The target is 2-dehydro-3-deoxy-6-phosphogalactonate aldolase from Enterobacterales, an enzyme of galactonate breakdown. Its site combines strands and glycine-rich loops with flanking helices that offer both nonpolar and charged side chains.

Target sequence: MAKVVGSRGFVGAGTVLTEHQVYQVADAGGQLIISPNMEPSVIRASCELGLTSLPGIATPSEAFTALHAGASALKLFPAELITPAIVKAMRAVLPAEAVCLPVGGINPDAEQMRRYRQSGARGFGLGGGLYQPGISLTTLRERALAYNSAWHQADKK

Starting minibinder, 66 residues: MRRLKKDDPIIIVSEEPANPEEESEEELLERLKKAFKEARELAEELQEVIDPDTKIFIAILNLPKQ

Every structure and outcome here comes from computational prediction, with nothing measured in a laboratory.

## Candidate 1: position 2

Changing R to Q at position 2 leaves predicted binding about the same. This loop residue keeps its backbone hydrogen bond to target S72 and adds a hydrogen bond to T52, without evident benefit. The starting sequence remains the working design.

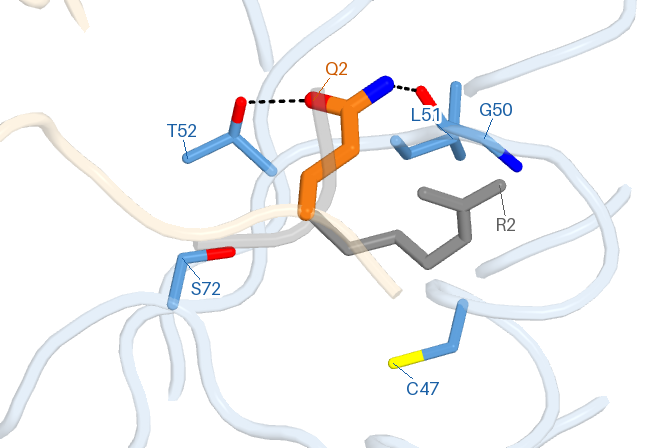
R to Q at position 2 near target T52 and S72, with the old side chain gray, the new one orange and target residues blue. These views use one predicted model apiece and draw its polar contacts as dashes; only those that persist from model to model count as bonds in the text.

## Candidate 2: positions 2, 3, 8 and 50

With R to N at position 2, R to E at 3, D to Y at 8 and I to F at 50, the design is expected to be a stronger binder. Positions 2 and 3 give up their hydrogen bonds to the target, while Y8 only grazes it. In the loop after the binder's helix, I50 made little contact, but F50 rests against target A144, Y147 and N148.

The pose also shifts, and binder I58 gains a backbone hydrogen bond with target G12. No single substitution can take the credit, and all four enter the working design.

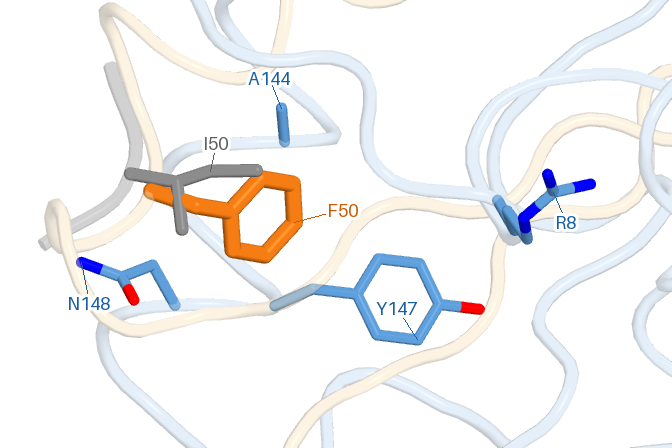
I to F at position 50, with target R8, A144, Y147 and N148.

## Candidate 3: position 61

Computed binding goes up with L to V at position 61. In the loop after the binder's second strand, leucine lay against target G14. Valine instead packs against A13 and forms a backbone hydrogen bond with G14. Its shorter, beta-branched side chain favors an extended backbone, which may help the chains pair. V61 is carried forward.

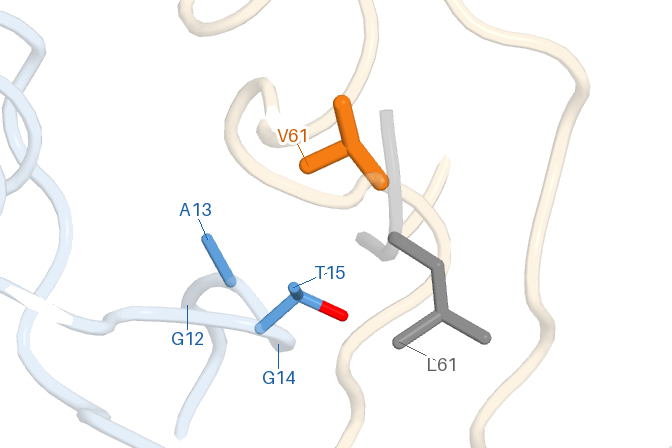
L to V at position 61 beside target G12 through T15.

## Candidate 4: positions 36, 42, 61 and 63

Combining F to I at position 36, L to D at 42, V to A at 61 and L to S at 63 is expected to reduce affinity. On the binder's helix, I36 covers less than the phenyl ring did, losing target G12, A13, V25 and G30. D42 keeps its neighbors and adds a hydrogen bond to target Y131.

A61 only brushes target G14, and S63 loses leucine's hold on target V16, Q21 and V25. New backbone hydrogen bonds nearby apparently cannot offset the lost packing. The working design stands.

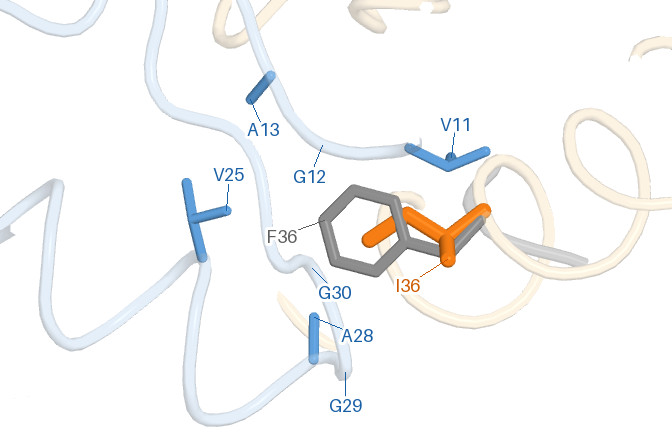
F to I at position 36, with target V11, G12, A13, V25 and A28 through G30.

## Candidate 5: position 47

Q to L at position 47 has no clear effect on computed binding. Both side chains lie against target R8 from the binder's helix, so this contact seems indifferent to polarity. Q47 stays.

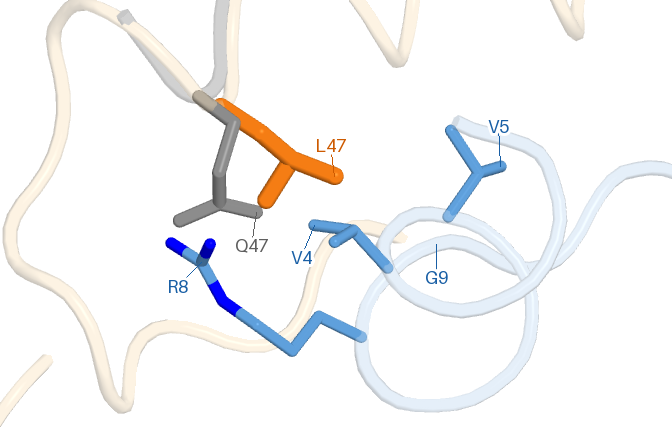
Q to L at position 47 near target V4, V5, R8 and G9.

## Candidate 6: positions 12, 44, 50 and 57

Predicted affinity holds level with I to V at position 12, E to M at 44, F to I at 50 and F to L at 57. The strand residues keep their partners: V12 meets target L54 and pairs with F124 and L126, while L57 meets target F10 and L32. Position 44 makes no lasting contact either way.

I50 loses most of the ring's packing, which cautions against crediting phenylalanine alone for candidate 2. None of these substitutions is kept.

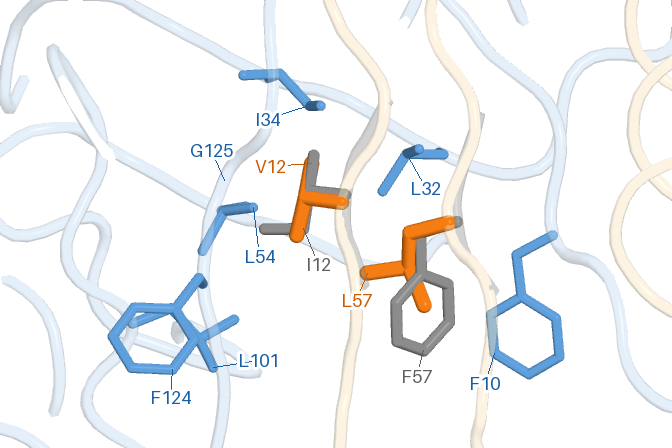
I to V at position 12 and F to L at 57, with target F10, L32, L54 and F124.

## Candidate 7: position 9

After P to S at position 9, computed binding is essentially unchanged. Just before the binder's first strand, proline leaned on target W151. Serine meets L101 instead and forms backbone hydrogen bonds with R122 and F124, helped by an amide hydrogen that proline lacks. The exchange appears even, and P9 remains.

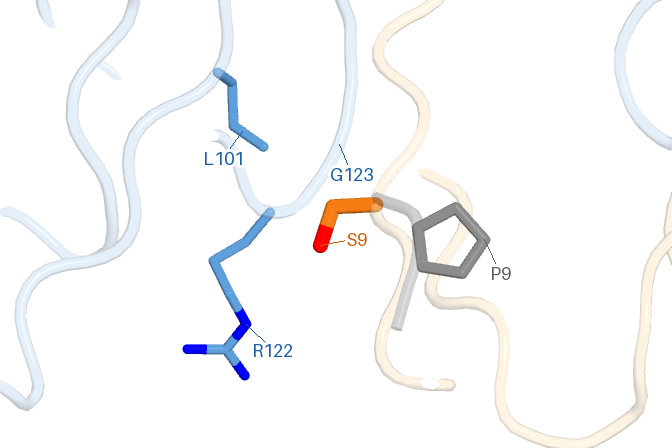
P to S at position 9 near target L101, R122 and G123, with the old binder laid onto the new pose.

## Candidate 8: position 11

Substituting I to F at position 11 is expected to enhance affinity. From the binder's first strand, isoleucine packed against target L126. Phenylalanine keeps that contact and also reaches W151. The larger ring plausibly buries more nonpolar surface, outweighing contacts lost elsewhere, such as binder F50 with target Y147. F11 joins the working design.

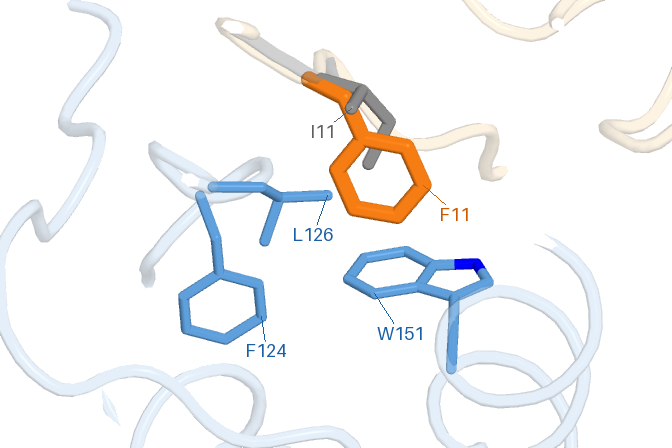
I to F at position 11, with target F124, L126 and W151.

## Candidate 9: positions 33, 39, 51 and 62

Computed binding goes down sharply with K to R at position 33, A to V at 39, D to N at 51 and N to D at 62. The helix residues still touch target A28 and V11, respectively. N51 loses the hydrogen bond to target H152, while D62 keeps its bond to T15 but no longer packs against G14 and T15.

Binder F36 and V61 also lose target A13, and binder L63 its backbone bond to G14. Loosening along this stretch may explain the drop, and the set is discarded.

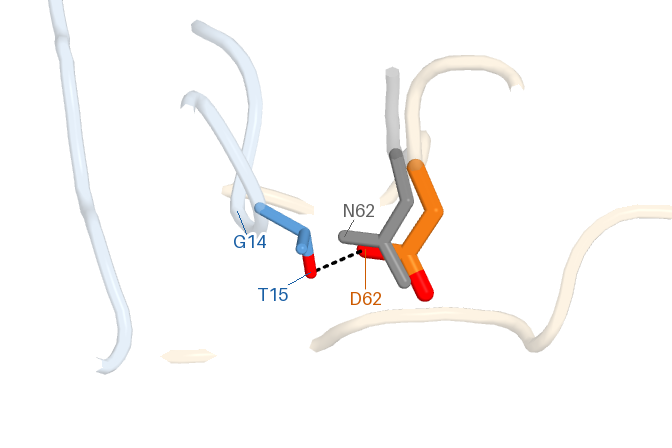
N to D at position 62 beside target G14 and T15.

## Candidate 10: position 51

D to S at position 51 yields a comparable binder in the prediction. Serine preserves this loop's hydrogen bond to target H152 and adds bonding to N148. A negative charge therefore seems unnecessary here, although the working design keeps D51.

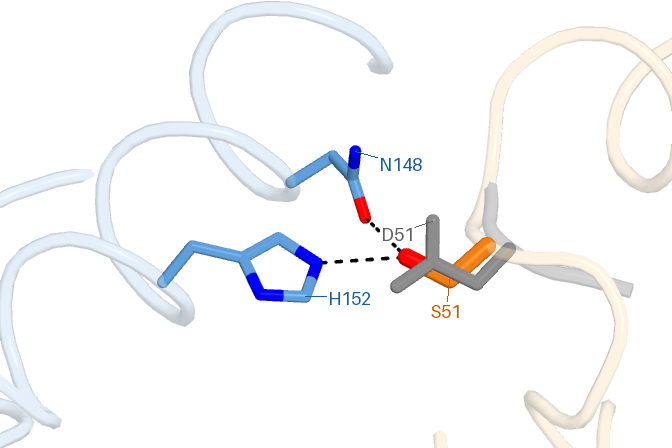
D to S at position 51, with target N148 and H152.

## Candidate 11: positions 7, 9, 58 and 63

A design carrying D to G at position 7, P to S at 9, I to V at 58 and L to R at 63 is expected to be a much weaker binder. Position 7 stays peripheral, and V58 retains backbone pairing with target F10 and G12. R63 loses the backbone bond to target G14 and the packing against V16, Q21 and V25.

The pose shifts, and S9 takes over binder I10's pairing with target R122 and F124. Since S9 was tolerated alone, a charge at the largely nonpolar spot around position 63 is a plausible but unproven cause. Nothing is carried forward.

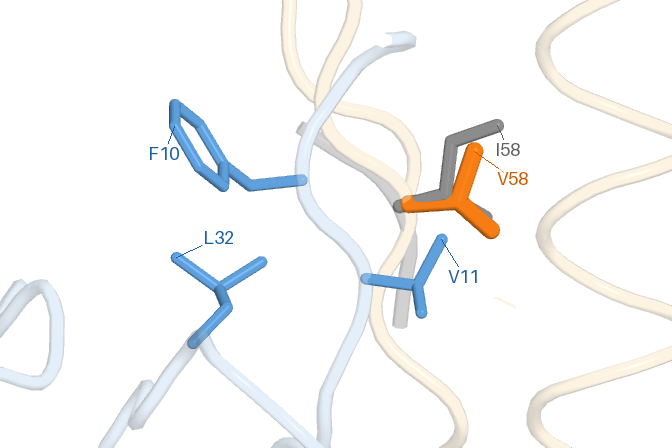
I to V at position 58 near target F10, V11 and L32.

## Candidate 12: position 33

On its own, K to R at position 33 makes little difference to predicted affinity. Either long, basic side chain rests on target A28, suggesting that candidate 9's decline involves its other substitutions. K33 is retained.

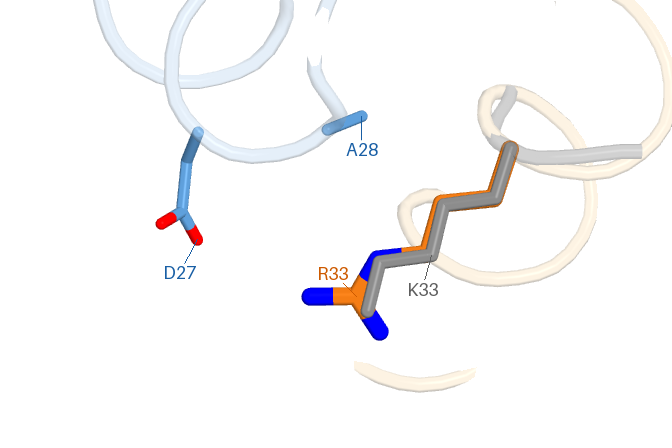
K to R at position 33 beside target D27 and A28.

## Candidate 13: positions 14, 15, 59 and 64

Together, S to D at position 14, E to R at 15, A to Q at 59 and P to E at 64 are expected to reduce affinity. In the first strand, D14 loses the backbone bond to target L126, and R15 keeps target Y131 but loses P133. In the second, the bulkier Q59 trades target A13 for G14.

E64 replaces a backbone bond to target Q21 with a hydrogen bond to Q24. Disturbed strand contacts may be responsible, and the working design is unchanged.

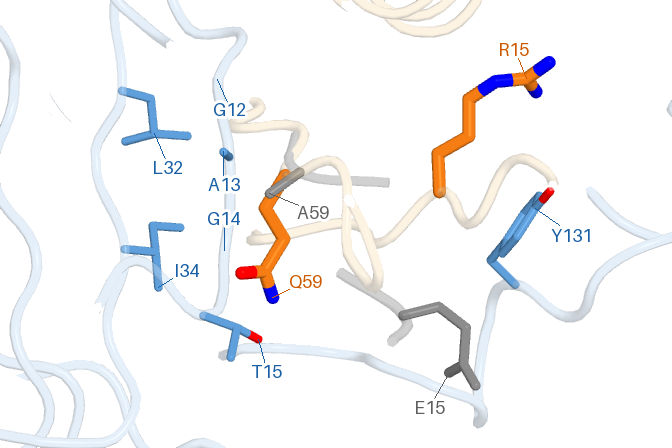
A to Q at position 59 and E to R at 15, with target A13, G14, I34 and Y131.

## Candidate 14: positions 6, 39, 46 and 50

With K to A at position 6, A to Y at 39, L to F at 46 and F to L at 50, computed binding goes down steeply. A6 gains a backbone bond to target R122. F46 adds target A144 to its contacts with L130 and L140, and L50 keeps A144 and N148.

Y39, despite its size, scarcely reaches target V11, against which alanine sat. Crowding of the helix is possible, but the contacts do not explain so large a loss. These substitutions are dropped.

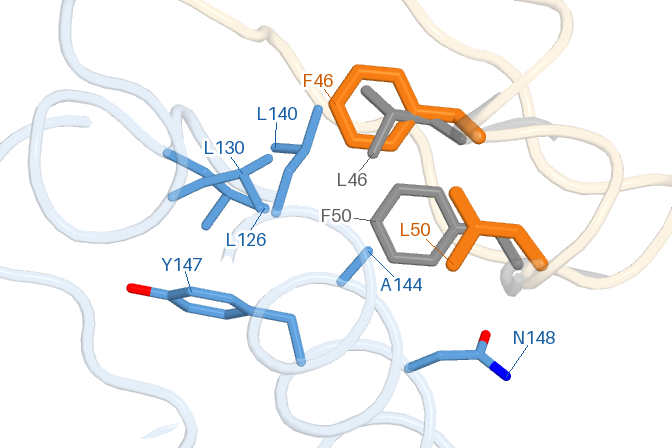
L to F at position 46 and F to L at 50, with target L130, L140, A144 and N148.

## Candidate 15: position 5

K to L at position 5 leaves computed binding where it was. Neither residue in this loop engages the target steadily, so the added hydrophobicity probably finds nothing to bury. K5 stays.

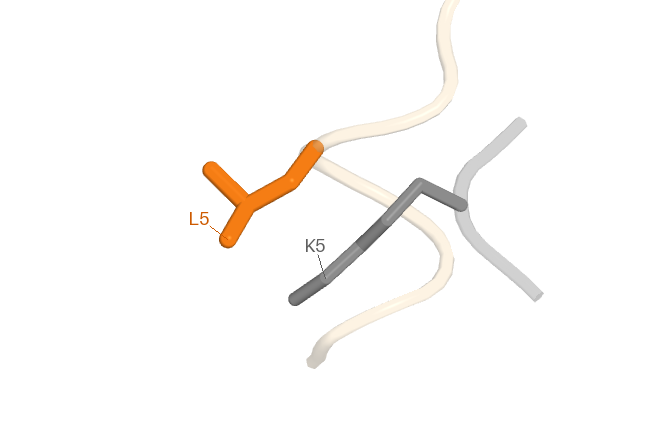
K to L at position 5, with the old binder laid onto the new pose and no target residue close enough to draw.

## Candidate 16: position 34

Predicted affinity is similar with K to E at position 34. This helix position has no lasting target contact with either charge, which likely explains its tolerance. The working design keeps K34.

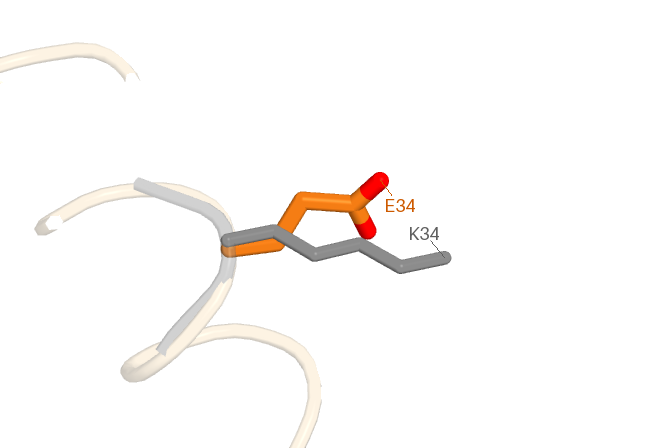
K to E at position 34, with no target residue close enough to draw.

## What the predictions favor

The best design is candidate 8, with N2, E3, Y8, F11, F50 and V61. Its interface is confidently modelled, and it is expected to be a much stronger binder than the starting sequence.

Final sequence: MNELKKDYPIFIVSEEPANPEEESEEELLERLKKAFKEARELAEELQEVFDPDTKIFIAIVNLPKQ

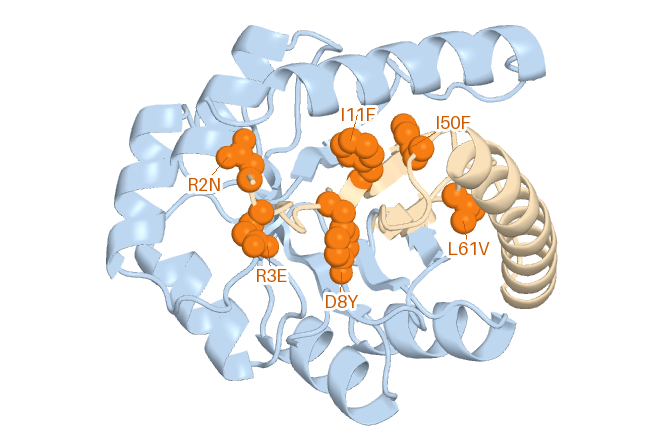
The final complex, with the target pale blue, the binder pale orange and side chains that differ from the start as orange spheres.

The predictions favor backbone pairing along two stretches of the target: binder I10, I12 and S14 with target R122 to L126, and binder I58, V61 and L63 with target F10 to G14. The clearest side-chain preferences are an aromatic ring at position 11, reaching target W151, and a compact, beta-branched valine at 61, against target A13.

Nonpolar packing surrounds this pairing, with binder F36 over target V11 and A28, binder L46 against target L130 and L140, and binder L63 against target V16 and V25. At the rim, binder E45 and E48 form salt bridges with target R141, and either aspartate or serine at 51 bonds to target H152.

The predictions disfavor designs that enlarge A39, shrink F36, make position 63 polar or charged, or disrupt the pairing at S14, although each warning comes from combined substitutions. The single changes tried at positions 2, 5, 9, 33, 34, 47 and 51 offer no computed advantage, even when they add hydrogen bonds.